The target is a DUF59 domain-containing protein from Chloroflexota. The site takes in two helical stretches, the loops beside them and part of a β-sheet.

Target sequence: MTEAITQDNVMQMISQIEHPEIARTLVQLGMIQEVKYNQEEKEAILTLAFPIANIPESVRNYIANDIYQALQTKGVGLKVYLSVMDDQTRAKFMAQSQAYWKL

The binder begins as this 70-residue, three-helix miniprotein: SKEEIDIENAIFAENPKKYTAKELKKKIEEYEEAIEKAKRENSEEHFILLAFGSRLYRILKRAYEEKERQ

The predicted pose of the binder on its target:
């Protein structure tokens, strides 16, 4: 074992994950909530928030897979829960996504 | 109250080669139906679905077309 992964390392890794279609990170879009790290299990636990309730399962899985792949580079596991954004967070998402949407 | 995503299923969805043509068609149609409904009902939802799913939709369509040629 070379170096132990800390909660701060996990938070930094998550903060750098970009949305596949918008030139913003998932954190900048308000999509990442309630991040916890279980050091003994080497597992991150987070809530992935969406601006609407009826996001298709394949779209939700697509975003969750991006997070999983990023954490897997350091051998960190992932547990993800879903939520729907409140009005303030959704407004932030809409403003950021409209300003930075990739074509 | 919060739904947990099945991460193993999420990883499988990123690998379109593991799906059959029928499975790919079903996923494509689910996305197309959601887009069409949103276009009629809610322009904000329409934009959100495009922003989240446009790249995935293109990947699934390409994979489906490749399987149909075989």
């Amino acid at each position: 074992m070379t170096e132990a992964i800390t909660q701060d390392n996990v938070m930094q890794m998550i903060s750098q994950i970009e949305h596949p279609e918008i030139a913003r990170t998932l954190v900048q879009l308000g999509m990442i909530q309630e991040v916890k790290y279980n050091q003994e299990e080497k597992e991150a636990i987070l809530t992935l928030a969406f601006p609407i309730a009826n996001i298709p399962e394949s779209v939700r899985n697509y975003i969750a897979n991006d997070i999983y792949q990023a954490l897997q580079t350091k051998g960190v596991g992932l547990k993800v829960y879903l939520s729907v954004m409140d009005d303030q967070t959704r407004a932030k998402f809409m403003a950021q996504s409209q300003a930075y949407w990739k074509l | 109250s919060k739904e947990e995503i099945d991460i193993e299923n999420a990883i499988f969805a990123e690998n379109p080669k593991k799906y059959t043509a029928k499975e790919l068609k079903k996923k494509i149609e689910e996305y197309e139906e959601a887009i069409e409904k949103a276009k009629r009902e809610n322009s904000e939802e329409h934009f959100i679905l495009l922003a989240f799913g446009s790249r995935l939709y293109r990947i699934l369509k390409r994979a489906y077309e490749e399987k149909e040629r075989q």

Nothing here was measured at the bench; structures and effects on binding are all computed. Each mutant is built on the best design so far, the template, and compared with it.

The first mutant carries N9->K in binder helix 1 and K26->R in helix 2. The starting design has no reliable placement on the target, so neither old residue has a known partner. The mutant ranks about the same and is just as hard to place, leaving the template unchanged.

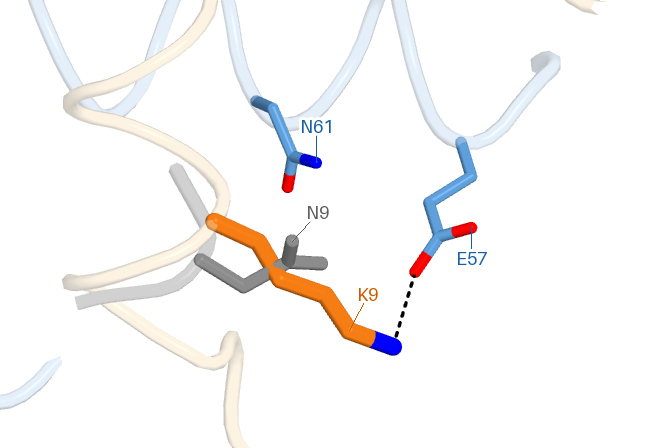
N9->K, with the old side chain gray, the new one orange, and target E57 and N61 blue. These views use one predicted model apiece and draw its polar contacts as dashes; the text goes by what most predictions agree on, which may be fewer bonds.

Next come E3->Y in the N-terminal loop, A34->E in helix 2 and F52->I in helix 3, again with no prior contacts to go on. This mutant ranks higher and becomes the template. An interface appears: Y3 makes a backbone-to-backbone hydrogen bond with target L82, binder E34 rests on target P56, and I52 sits among target F50, I55, V59 and F93. Isoleucine plausibly suits that hydrophobic pocket, though the three changes share the credit.

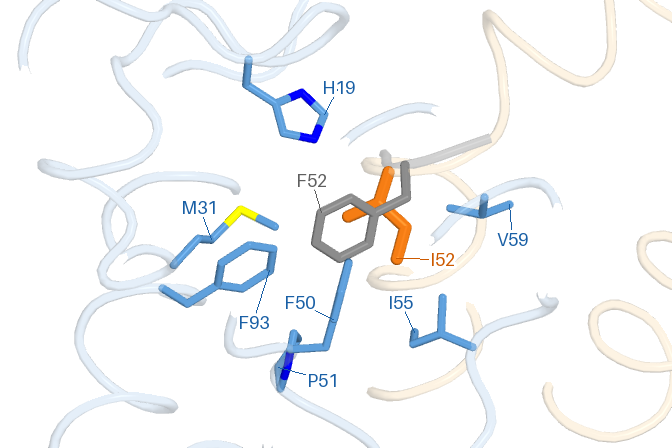
F52->I among target F50, I55, V59 and F93.

K2->V and E4->M alter the loop, where K2 forms a salt bridge with target E34 and lies on target Y81, and E4 touches target K79 and Y81. The ranking hardly moves, so the template stays. Both new residues keep the packing, which suggests that charge is not essential here.

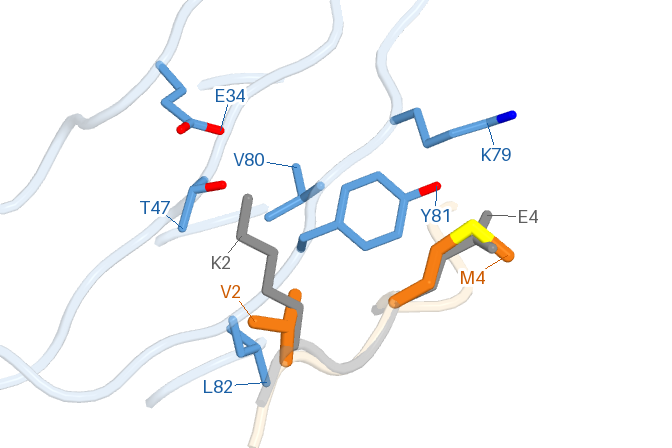
E4->M and K2->V near target E34, K79 and Y81.

K2->I replaces the same lysine, along with F12->K and K26->R at positions with no lasting target contact. The result is expected to be a much weaker binder. It cannot be placed with confidence, so there are no contacts to explain why.

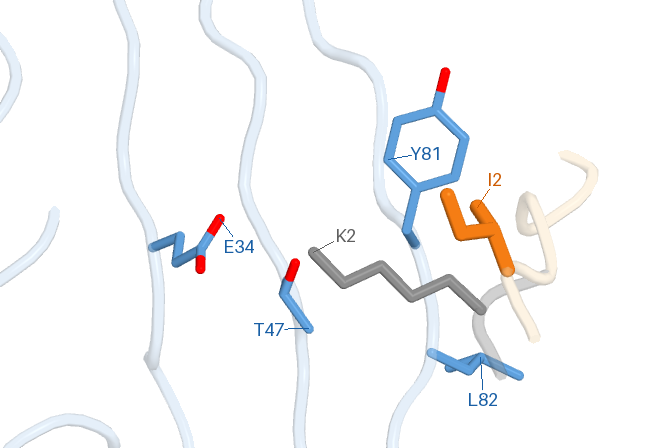
K2->I near target E34, T47, Y81 and L82.

K2->I is then paired with E14->G, which removes a helix 1 glutamate lying against target N65 and Q69. The mutant ranks far higher, and both changes carry forward. I2 stays on target Y81, while G14 only grazes target Y62 and N65. Binder Y3, A10 and A13 gain packing on target L82, A64 and N61, respectively. Losing the glutamate may let helix 1 settle closer, although neither change is tested alone.

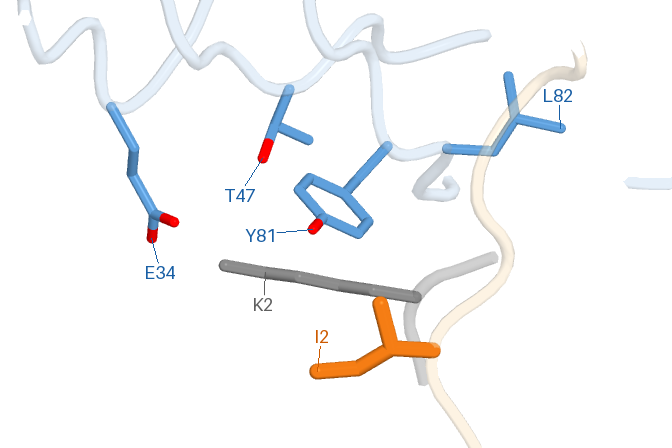
K2->I with target Y81, L82, E34 and T47.

I11->L changes a helix 1 residue on target Y68, and F47->L a helix 3 residue against target M94, S97, Q98 and W101. This mutant ranks far lower and has no dependable binding mode. Both replacements are still hydrophobic, so shape probably matters at one position or both; leucine cannot offer the broad face of a phenyl ring.

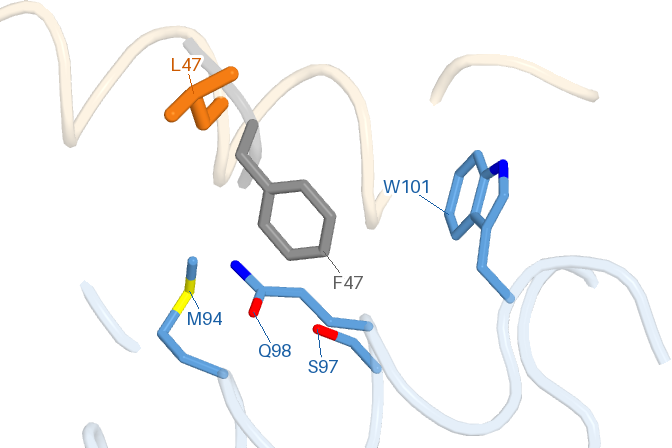
F47->L beside target M94, S97, Q98 and W101.

L49->Y and L50->F put aromatics into helix 3, where L49 meets target I52 and I55 and L50 meets target W101. A much weaker binder is expected, and its position on the target becomes uncertain. There may be too little room for one or both rings.

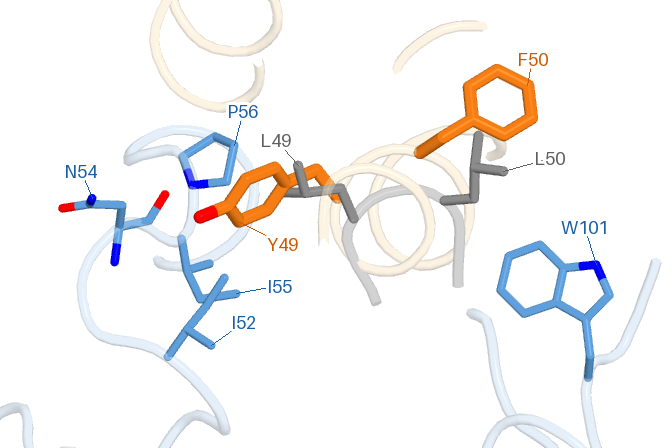
L49->Y and L50->F near target I52, I55, P56 and W101.

Further along helix 3 are L56->V and R58->F. The leucine contacts target S58, V59 and Y62, and the arginine forms a salt bridge with target E21. The pair ranks far lower. V56 keeps the same neighbors and adds a backbone hydrogen bond to target E21, but F58 finds no stable partner, making the lost salt bridge a reasonable suspect.

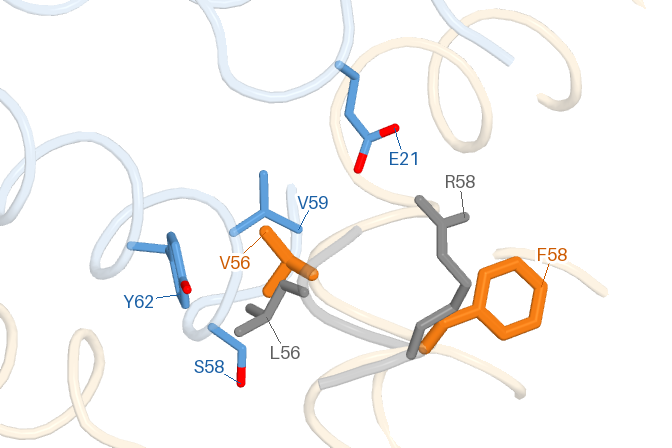
L56->V and R58->F with target E21, S58, V59 and Y62.

E4->D, I7->A and E45->A all shorten side chains. E4 lies on target Y81, I7 on target Y68 and L78, and E45 on target I52. The mutant is expected to be a far weaker binder. D4 and A7 lose their partners and A45 scarcely reaches its own, so the likely cost is buried surface, given up in several places at once.

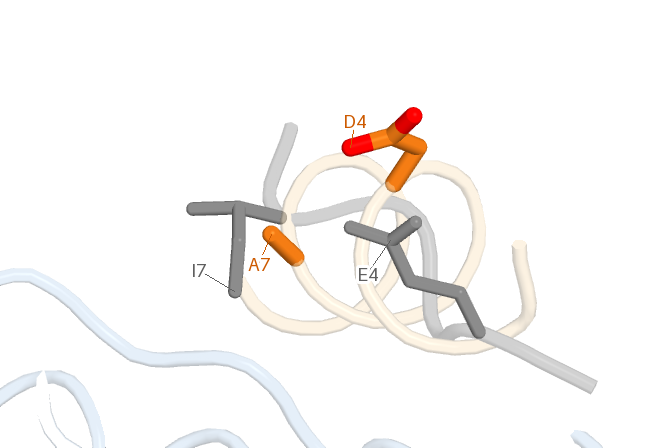
E4->D and I7->A, with the old binder laid onto the new pose and no target residue close enough to draw.

A10->V and A13->V enlarge two helix 1 alanines, the first facing target N61, A64 and N65, the second target N61. This ranks far below the template. The valines keep those contacts, and V10 adds a backbone hydrogen bond to target N65, but binder I5 leaves target A64 and binder A51 leaves target I22. The extra bulk may shift the whole binder, and valine is also a poorer helix former.

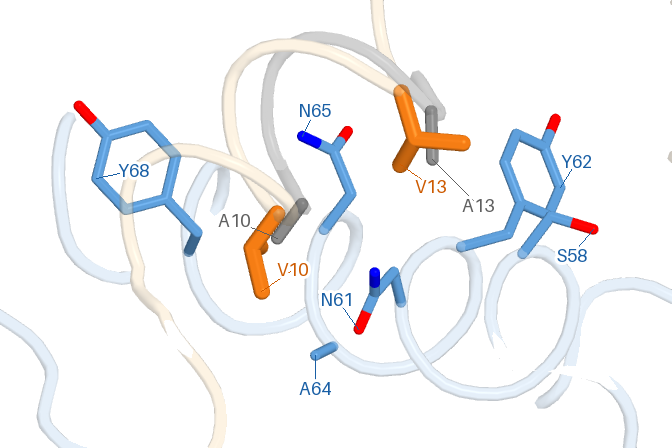
A10->V and A13->V facing target N61, A64 and N65.

I7->M changes the residue on target Y68 and L78, while L49->Y revisits the one on target I52 and I55. The mutant ranks far lower, with no trustworthy placement. Both mutants containing Y49 behave this way, which casts suspicion on the tyrosine without isolating it.

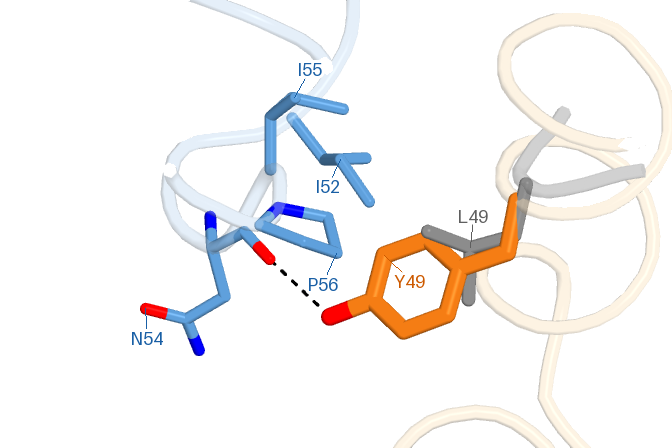
L49->Y beside target I52, N54, I55 and P56.

In N9->Q with E44->L, the old asparagine just brushes target E57 and N61, and the glutamate rests on target M94. The expectation is a much weaker binder. Locally little differs, as Q9 brushes target N61 and L44 keeps target M94. Further off, binder F47, A51 and R58 lose target W101, I22 and E21, respectively, suggesting that helix 3 has moved.

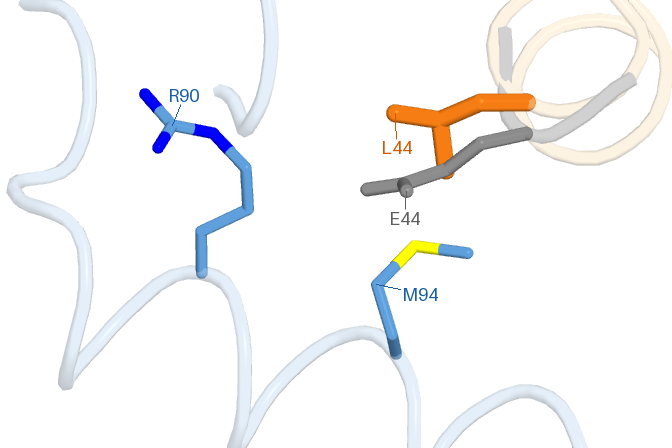
E44->L next to target R90 and M94.

N9->K and K26->R now return, on a template where N9 lightly touches target E57 and N61 and K26 has no regular partner. This time the pair ranks higher and is kept. K9 forms a salt bridge with target E57, binder E44 gains one with target R90, and R26 remains free. Presumably a complementary charge helps only once the binder is seated well enough to use it.

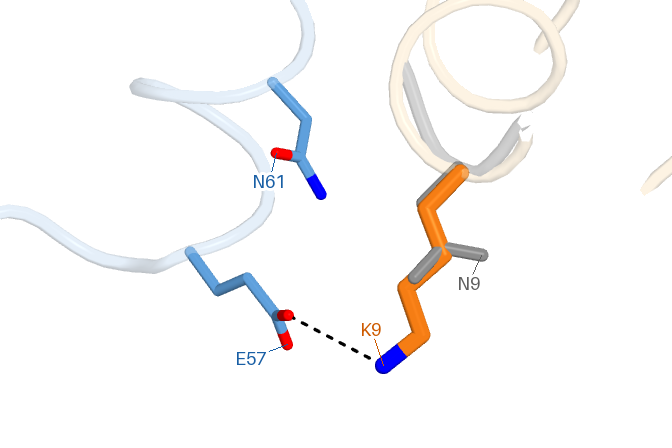
N9->K beside target E57 and N61.

Y3->Q, E4->W and A10->S follow. Y3 packs and hydrogen bonds with target L82, E4 lies on target Y81, and A10 meets target N61, A64 and N65. The mutant ranks far lower. Q3 and W4 preserve the loop's contacts, whereas S10 keeps only target N61. A hydroxyl may be unwelcome in that close fit, though the loop changes could also contribute.

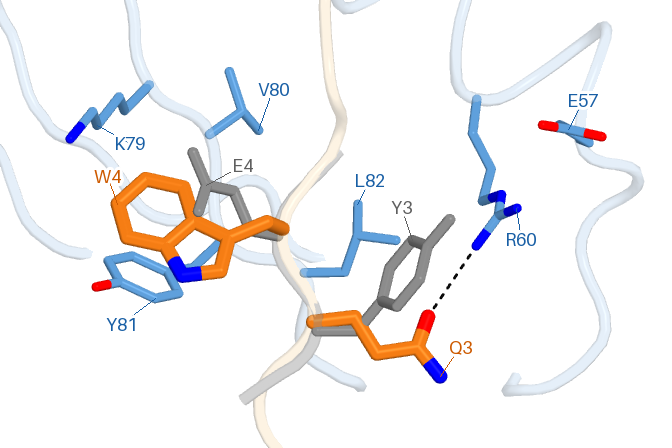
Y3->Q and E4->W along target K79, V80, Y81 and L82.

E44->V and R58->N neutralize two charges on helix 3. E44 pairs with target R90 and touches target M94, while R58 pairs with target E21. This is expected to be a far weaker binder, and no clear binding mode survives. The salt bridges may help orient the helix, but their roles cannot be separated here.

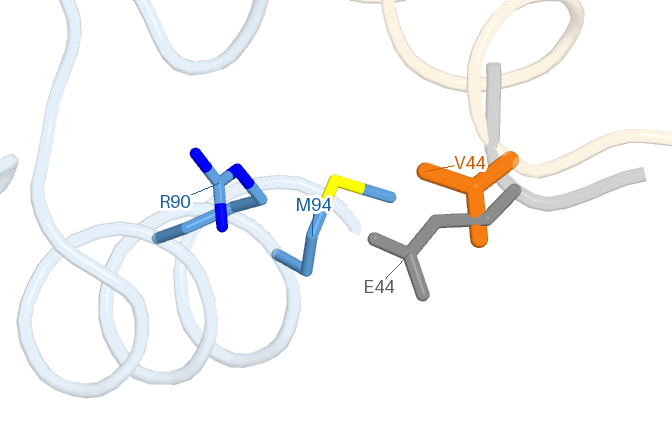
E44->V near target R90 and M94.

F12->K replaces a residue with no persistent target contact, and K27->L a helix 2 lysine that skims target S58. The mutant ranks higher and becomes the template. K12 stays off the target, while L27 lies against target E57 and S58. Binder R26 takes over the salt bridge to target E57 from K9, and binder E30 meets target P56 and hydrogen bonds to the backbone of target E57. Closer engagement of helix 2 is the likely benefit. The template now contains I2, K12 and R26, the very combination that ranked far lower earlier, so context clearly matters.

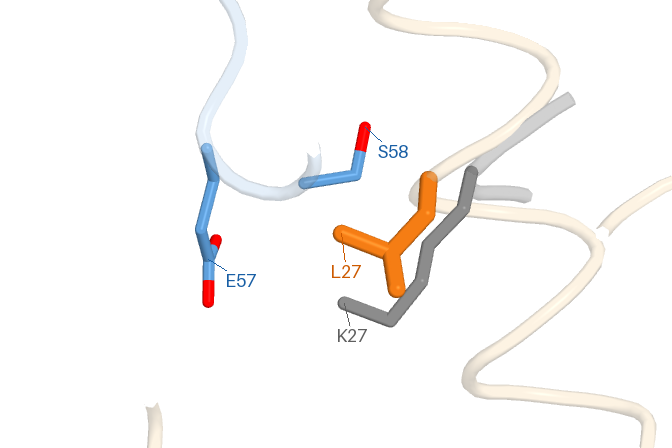
K27->L beside target E57 and S58.

K9->P comes with L56->M. By now K9 only grazes target E57 and N61, while L56 contacts target S58, V59 and Y62 and makes a backbone hydrogen bond to target E21. A weaker binder is expected. P9 remains peripheral, and M56 loses both target V59 and the hydrogen bond. Poorer packing could be responsible, as could a proline straining helix 1.

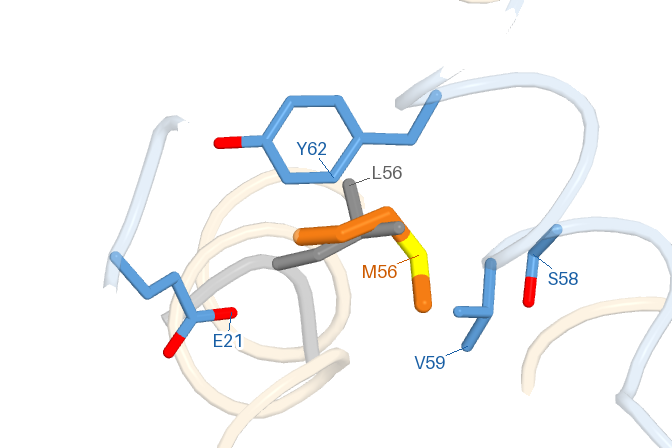
L56->M with target E21, S58, V59 and Y62.

G14->D adds a side chain where glycine skirts target Y62 and N65. Alongside it, E30->L removes the glutamate that lies on target P56 and E57 and bonds to the latter's backbone, despite their like charges. The mutant ranks far lower. L30 makes no lasting contact, D14 hardly reaches target N65, and binder A10 loses target A64 and N65. Relieving the repulsion apparently does not repay these losses, and an acid at position 14 may again hold helix 1 away.

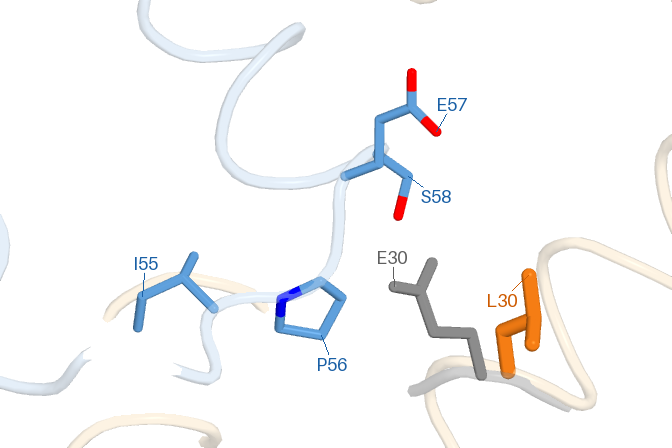
E30->L near target I55, P56, E57 and S58.

A51->R replaces an alanine against target I22 and W101, and L56->P the leucine that touches target S58, V59 and Y62 and bonds to target E21. The ranking is essentially level, so the template stands. R51 hydrogen bonds to target S97 and lies along target Q98 and W101. P56 keeps target V59 and Y62 but has no amide hydrogen to donate. Gains and losses may simply cancel.

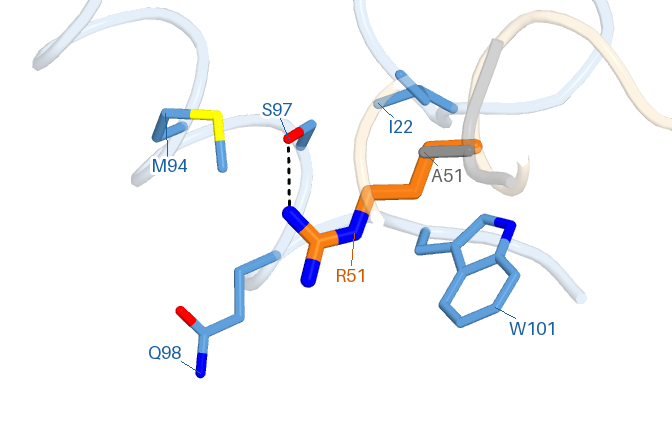
A51->R among target I22, S97, Q98 and W101.

That template is the best design overall. It carries K2->I, E3->Y, N9->K, F12->K, E14->G, K26->R, K27->L, A34->E and F52->I, ranks far higher than the start, and has a confidently predicted interface.

Its sequence is: SIYEIDIEKAIKAGNPKKYTAKELKRLIEEYEEEIEKAKRENSEEHFILLAIGSRLYRILKRAYEEKERQ

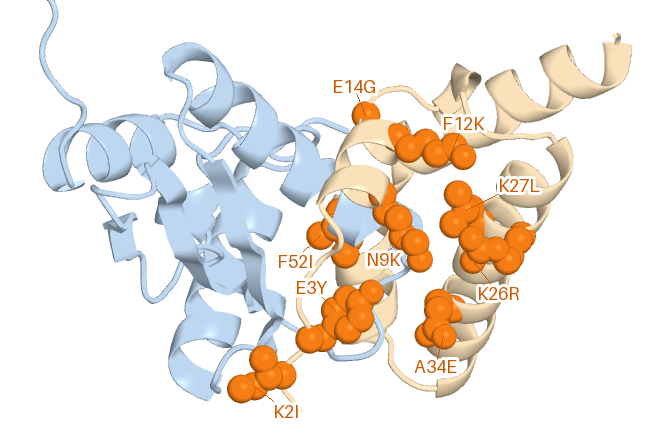
The whole final complex, with the target pale blue, the binder pale orange and the side chains that differ from the start as orange spheres.

For this target, the predictions favor a hydrophobic face on binder helix 3: I52 in the pocket of target I55, V59 and F93, I48 against target P51, I52, F93 and M94, F47 toward target M94 and W101, and leucines at 49, 50 and 56. Polar contacts border that face. Binder E44 pairs with target R90, and the backbone of binder residues 54 to 56 hydrogen bonds to target E21. Binder R58 also seems worth keeping, although its salt bridge is not among the best design's contacts.

They also favor an N-terminal loop that pairs with the target's strand, through the backbones of binder Y3 and I5 with target L82 and V80. On helix 1, the preferred pattern is I7 and I11 over target Y68, with very small residues at 10, 13 and 14 where it passes target N61 and N65. Helix 2 covers target P56 to S58 with a positive charge at 26, a leucine at 27 and glutamates at 30 and 34.

The predictions argue against aromatics at binder positions 49 and 50, trimming I7 or F47, enlarging the small helix 1 residues, and neutralizing E30, E44 or R58. Since every mutant combines changes, these preferences are firmer as a pattern than at any single position.